The target is a DNA-binding helix-turn-helix protein from Selenomonas.

Target sequence: MLNIERGEGEVRETKKKTNLLVARVASGKTQRQVAQEAQINERVYQNYEYDENEPRIRTAIRIADALGVKDVRSLWGGNPVRA

Starting nanobody, numbered sequentially along its chain: DVQLVESGGGLVQAGGSLRLSCAASGFTFSSYIMYWGRQAPGKGREWVSGIAPDGSIAAYASSVKGRFTISRDNAKNTLYLQMNNLKPEDTALYYCVKLLNSLYYYISGDDDYYYWGQGTQVTVSS

This is the structural model for those sequences.
Amino acid sequence: MLNIERGEGEVRETKKKTNLLVARVASGKTQRQVAQEAQINERVYQNYEYDENEPRIRTAIRIADALGVKDVRSLWGGNPVRA
Amino acid sequence: DVQLVESGGGLVQAGGSLRLSCAASGFTFSSYIMYWGRQAPGKGREWVSGIAPDGSIAAYASSVKGRFTISRDNAKNTLYLQMNNLKPEDTALYYCVKLLNSLYYYISGDDDYYYWGQGTQVTVSS
Repeated sequence: MLNIERGEGEVRETKKKTNLLVARVASGKTQRQVAQEAQINERVYQNYEYDENEPRIRTAIRIADALGVKDVRSLWGGNPVRA
Repeated sequence: DVQLVESGGGLVQAGGSLRLSCAASGFTFSSYIMYWGRQAPGKGREWVSGIAPDGSIAAYASSVKGRFTISRDNAKNTLYLQMNNLKPEDTALYYCVKLLNSLYYYISGDDDYYYWGQGTQVTVSS
């Protein structure tokens, strides 16, 4: 028998699969939770997750901390590294 | 049928280590984010750690970061949790957890659905 926990939430459209999105799903947190913990607006966070914008370094660090990811490079390392 | 079979739990003194394993079958293991969750007596289920399908990204609850390491061996369809410096508060039933759907369809929702294994008991004495 399947062990299903309840699900509540928003209907979501499939978007571009980014490392940030994968990390957030791996963290078990919603976009709202990560945004709140990183002290940024949820819509701003969503734009990062959809590769429509990218955070400055201090914001990126707060996001990584909220996700419990040890290395920021795992989130944005698939793109040219910041100089 | 999806099956997740956890093993490696046991009784250990505080400061000790255990390595949990989860043998997975019935789905394409390498295509899914996998998790460890736990449930302490009298408490709700708690997320512990998750890992990307290719193993490239791992995330940890703040209570275990630096002490626990999640890993996977996609050739063996096996998920692992190395637990070091165990504390009495780590006492719980530990579960291997899989999303019911592909990562892409549950990218931002509280309505993510999970399949939980039967669990393996970890008991940490002081």

All structures and binding outcomes here are computed predictions, not measurements.

The first design carries A59T and Y113H, and is predicted to bind more tightly than the start. In the binder's CDR2, Ala59 only rests against target Ser27. Thr59 also reaches Ala23 and Ala26 on that helix and hydrogen-bonds to the Ala26 backbone, a role suited to its methyl and hydroxyl groups. CDR3 position 113 makes no lasting contact either way, so threonine is the likelier contributor. Both swaps are kept.

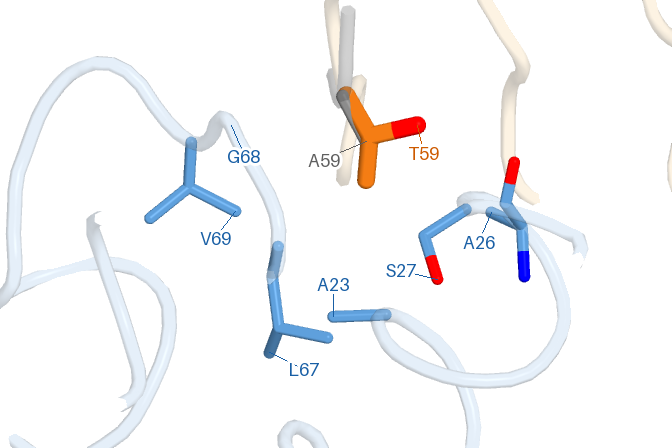
A59T, with the old side chain gray, the new one orange, and target residues including Ala23, Ala26 and Ser27 blue. Dashes in these pictures mark polar contacts in a single prediction; the discussion ignores those that don't recur across predictions.

With T59Q and Y104K, predicted affinity falls far below that of the best design so far. The longer Gln59 bonds to the backbone of target Ala23 and Leu67 instead of Ala26. In CDR3, Lys104 trades the tyrosine's packing against target Val11 and Lys17 for hydrogen bonds to Thr14. The binder shifts, and its framework residues Tyr60 and Lys65 lose their bonds to target Gly68 and Val69. Either swap could be responsible, and neither is kept.

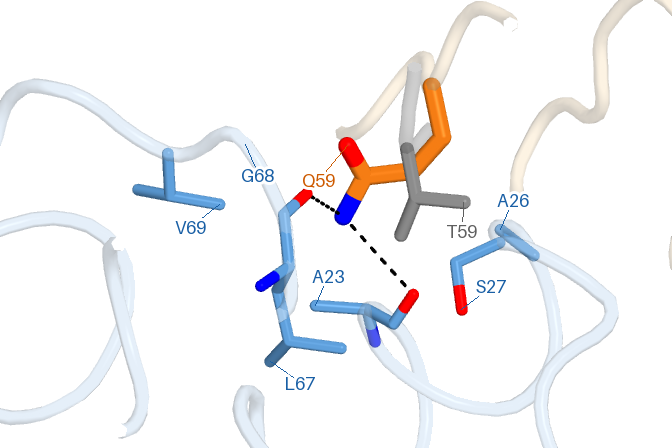
T59Q beside target Ala23, Ala26, Ser27 and Leu67.

G26T with Y106H leaves predicted affinity about the same. Binder position 26, in CDR1, engages nothing before or after, and in CDR3 the histidine gives up only a glancing contact with target Tyr50. Little seems to be at stake, and both swaps are dropped.

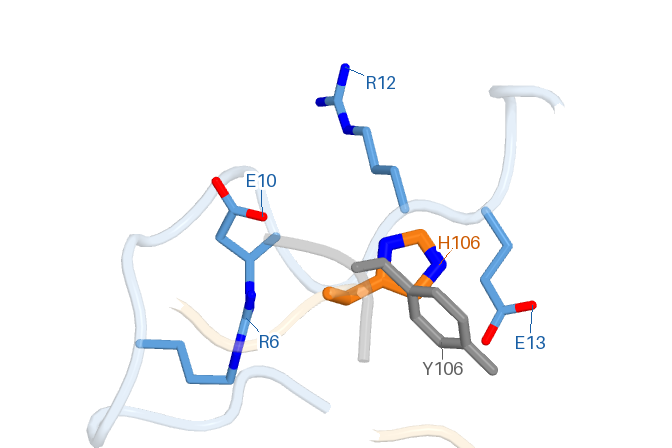
Y106H near target Arg6, Glu10, Arg12 and Glu13, with the old binder superimposed on the new pose.

The S102D design is about level by the score with the best design so far. Neither side chain holds a contact from this CDR3 position, so the added negative charge apparently finds no partner. Serine stays.

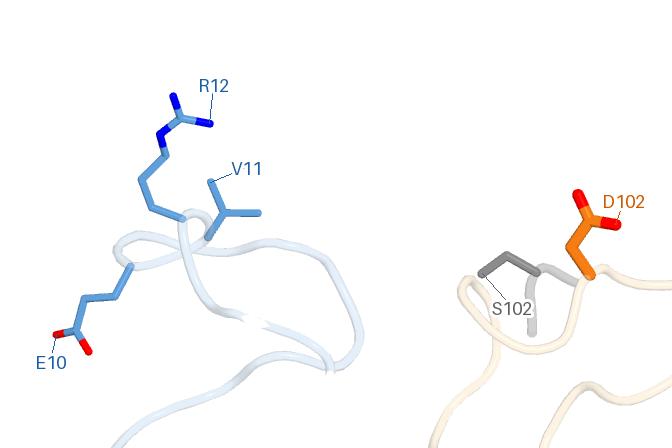
S102D with target Glu10, Val11 and Arg12.

Combining Y35F and L99I gives a design predicted to bind more weakly. In CDR1, Tyr35 lies against target Val25 and Ala26 and hydrogen-bonds to the Val25 backbone. Phenylalanine preserves the packing but lacks the hydroxyl for that bond. Binder residue 99 only grazes Val25 in either form, which makes the lost bond the more plausible cause. Both swaps are discarded.

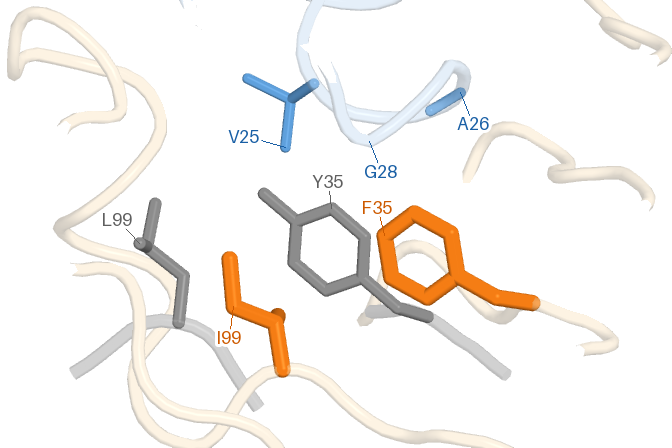
Y35F and L99I beside target Val25, Ala26 and Gly28.

Y106N makes little difference to predicted affinity. The binder's faint contact with target Tyr50 gives way to a hydrogen bond from the Asn106 backbone to target Arg24. A new bond need not bring a net gain, and the swap is not adopted.

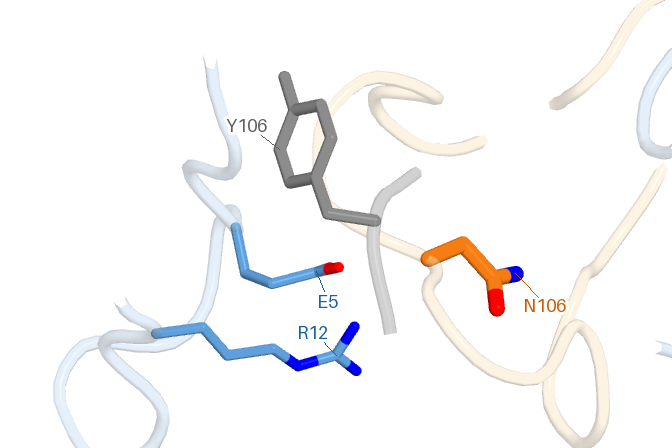
Y106N with target Glu5 and Arg12, the old binder overlaid on the new pose.

The design with P53E and Y105Q is superior by the score. In CDR2, Pro53 has no stable partner, whereas the carboxylate of Glu53 forms a salt bridge with Lys17 in a target loop. In CDR3, Gln105 loses the tyrosine's marginal contacts with target Leu21, Arg24 and Val25, while binder Tyr106 settles against Lys17 and Val25 as the pose changes. Charge pairing is an attractive explanation, though the swaps are not tested separately. Both join the best design so far.

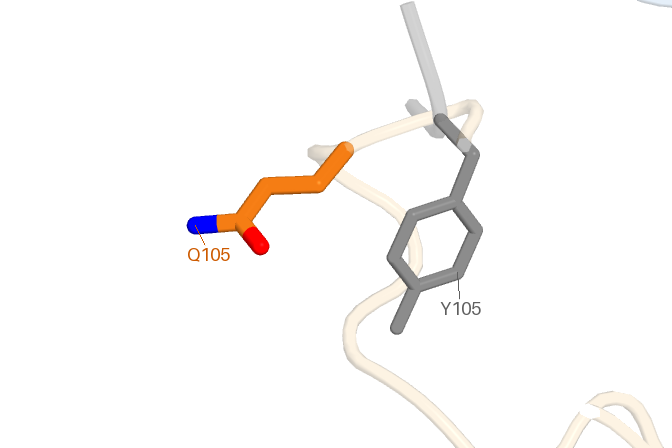
Y105Q, with the old binder overlaid on the new pose and no target residue near enough to draw.

T59M and L100R together make predicted affinity fall sharply. Met59 touches more of the target, adding Leu67 and Val69, but cannot reproduce threonine's hydrogen bond to Ala26. Binder Tyr60 and Lys65 again lose their bonds to target Gly68 and Val69, although Lys65 finds a new one to Gly68. CDR3 position 100 stays unengaged, so a long residue at 59 may be displacing the neighboring framework. Neither swap is retained.

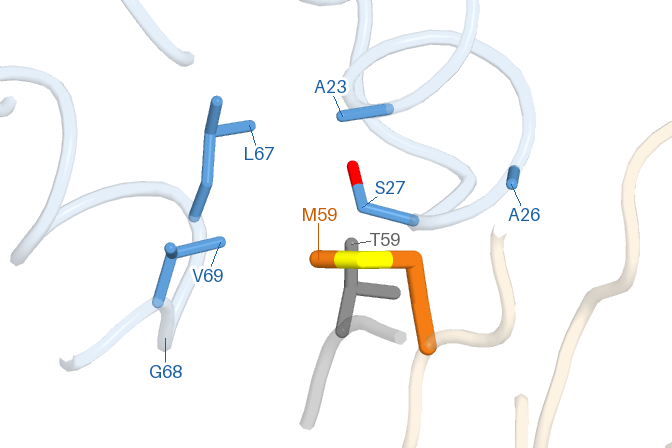
T59M among target Ala23, Ala26, Ser27, Leu67 and Val69.

On its own, A52M yields a design that is far inferior by the score. In CDR2, Ala52 just brushes Val22 on the target helix, and methionine makes fuller contact. The binder moves, however, and despite gains elsewhere its Tyr106 comes away from target Lys17 and Leu21. There is probably too little room for the larger side chain, and alanine stays.

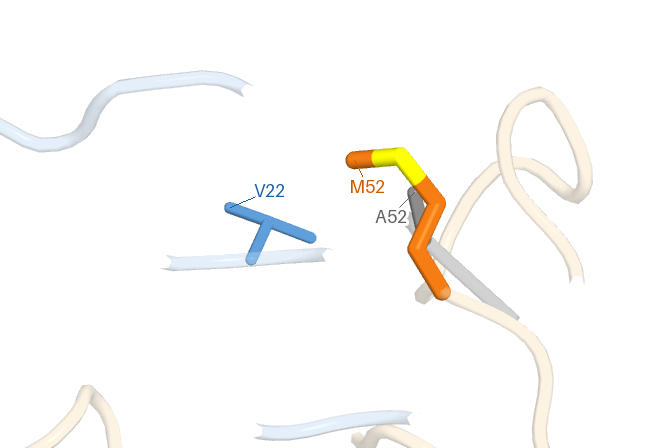
A52M next to target Val22.

A design bearing A58Y and Y106L is predicted to bind more weakly than the best design so far. CDR2 position 58 skims target Gly68 and Val69 with either residue. Binder Tyr106, by contrast, spreads across target Lys17, Leu21, Val22 and Val25, and leucine holds none of these contacts. Losing a broad ring from this largely nonpolar patch may explain the result. Both swaps are set aside.

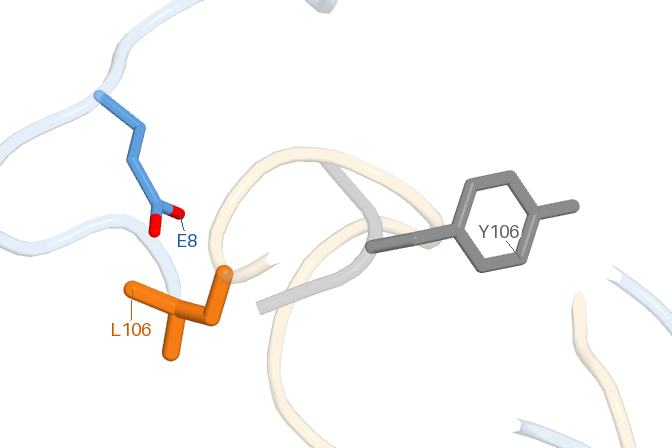
Y106L with target Glu8, the old binder superimposed on the new pose.

With Y114H, predicted affinity falls steeply. Tyr114 in CDR3 has only a slight contact with target Gly28, and histidine has no persistent one. The pose changes, but the contacts do not explain so large a loss. Tyrosine is retained.

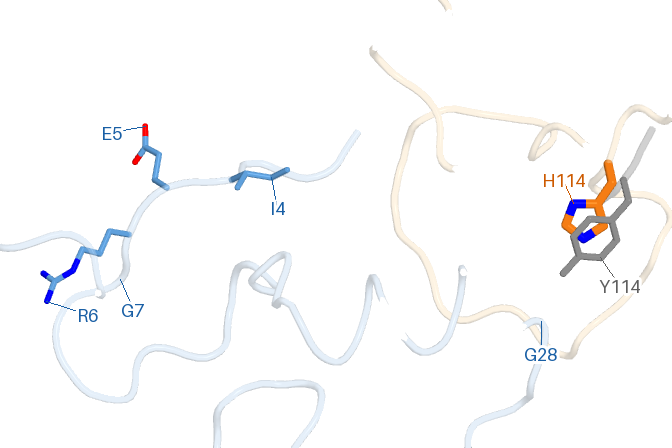
Y114H near target Ile4, Glu5, Arg6, Gly7 and Gly28.

S108T and G109T produce a design roughly tied by the score with the best design so far. Neither CDR3 position engages the target beforehand. Thr108 gains a hydrogen bond to target Arg24, while Thr109 remains free. Such a polar bond may do little more than replace bonds to water, and the swaps are not carried forward.

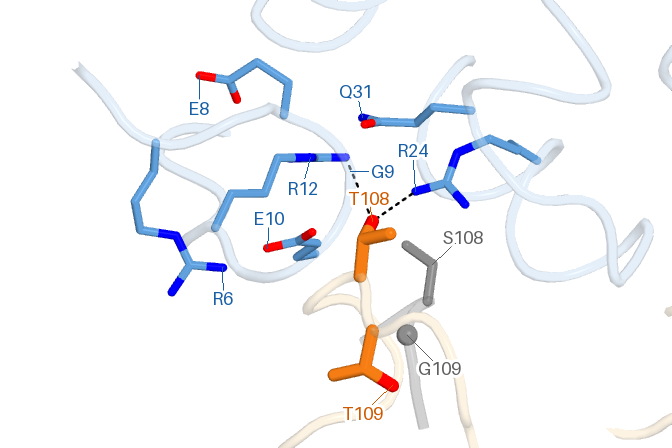
S108T and G109T with target residues including Glu10, Arg12, Arg24 and Gln31.

T59A restores the starting residue, and the design is predicted to bind more weakly. Alanine still meets target Ala26 and Ser27 but loses the Ala23 contact and the hydrogen bond to Ala26. This single swap isolates the benefit of binder Thr59, which stays.

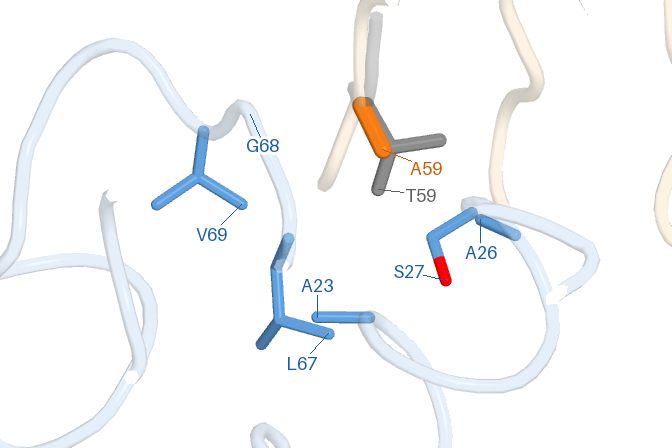
T59A beside target Ala23, Ala26 and Ser27.

When G109L is introduced, predicted affinity rises. Neither glycine nor leucine makes a lasting contact from this CDR3 position, so the effect appears indirect. Binder Trp47 gains contact with target Gly28, and binder Tyr104 and the Ser102 backbone engage target Lys17, while binder Tyr106 leaves Lys17, Leu21 and Val25. Leucine may favor a different loop shape, though simply removing glycine seems insufficient, since the earlier Thr109 design brought no gain. The swap enters the best design so far.

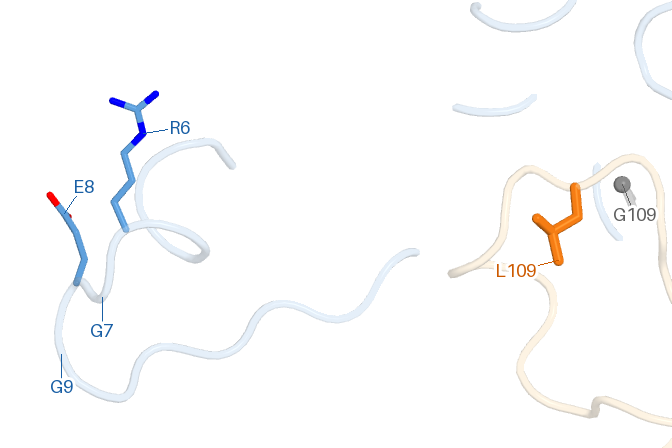
G109L with target Arg6, Gly7, Glu8 and Gly9.

The pair E53Q and D54Y gives a design that is inferior by the score. Neutral Gln53 loses the salt bridge to target Lys17, and binder Ser102 also loses its bond to that lysine. Both new CDR2 residues contact Ala83 at the target's chain end, and Tyr54 lies against Arg82, which aspartate only grazed. These gains apparently fail to compensate, and neither swap is kept.

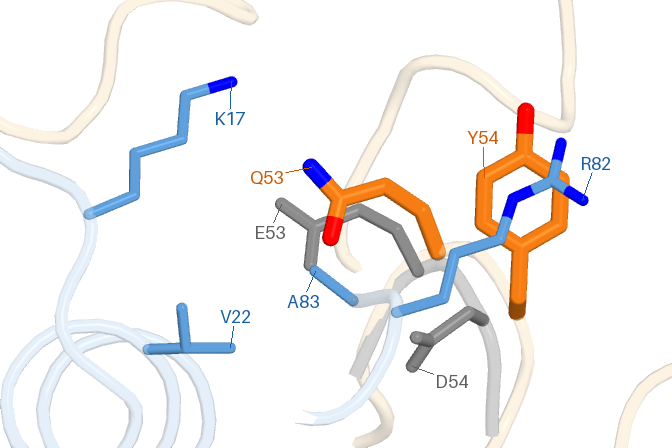
E53Q and D54Y with target Lys17, Val22, Arg82 and Ala83.

E53P and Q105Y return two positions to their starting residues, and the design is predicted to bind much more weakly. Proline removes the salt bridge to target Lys17. Binder Gln105, which by now rests against target Lys15 and Lys17, becomes a tyrosine with no stable contact. The binder's Ser102 also lets go of Lys17, and its Tyr104 leaves target Val22. This supports keeping Glu53 and Gln105 as a pair, without dividing the credit.

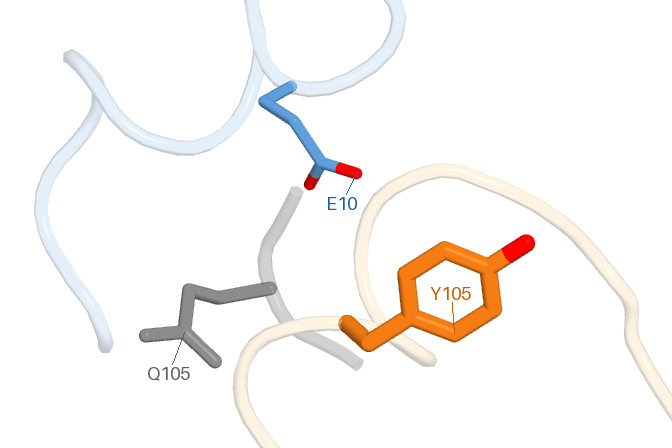
Q105Y with target Glu10, the old binder overlaid on the new pose.

The best design overall carries P53E, A59T, Y105Q, G109L and Y113H, and is predicted to bind far more tightly than the start.

Final sequence: DVQLVESGGGLVQAGGSLRLSCAASGFTFSSYIMYWGRQAPGKGREWVSGIAEDGSIATYASSVKGRFTISRDNAKNTLYLQMNNLKPEDTALYYCVKLLNSLYQYISLDDDHYYWGQGTQVTVSS

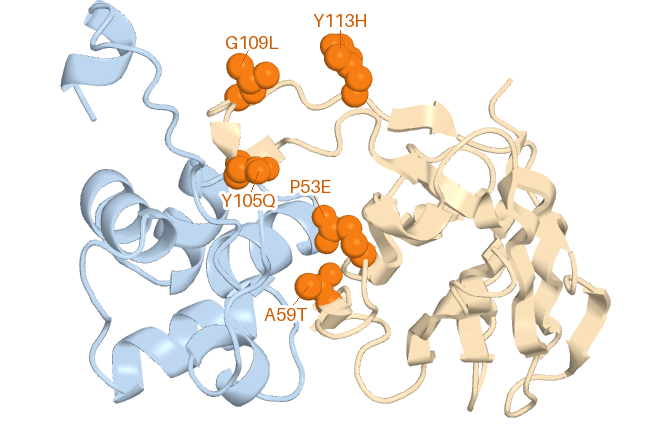
The whole final complex, with the target pale blue, the binder pale orange and side chains that differ from the start as orange spheres.

The predictions favor a binder that fits closely against the target helix from Asn19 to Ser27 and holds the nearby loops. Binder Ile33, Ile57 and Tyr104 supply nonpolar surface for that helix, while Tyr35 and Thr59 combine packing with hydroxyls suited to bonding its backbone. Framework Tyr60 and Lys65 hold the target loop from Gly68 to Lys70. Around target Lys17, the favored binder has an acidic residue at 53 together with Gln105, and Leu109 appears to help indirectly.

The predictions argue against bulk at binder position 52, alanine at 59 and histidine in place of Tyr114. Designs that lengthen residue 59, remove the hydroxyl at 35 or lose the charge at 53 also fare worse, although each carries a second swap. Extra contact alone is a poor guide here, because a larger side chain can touch more of the target while predicted affinity falls.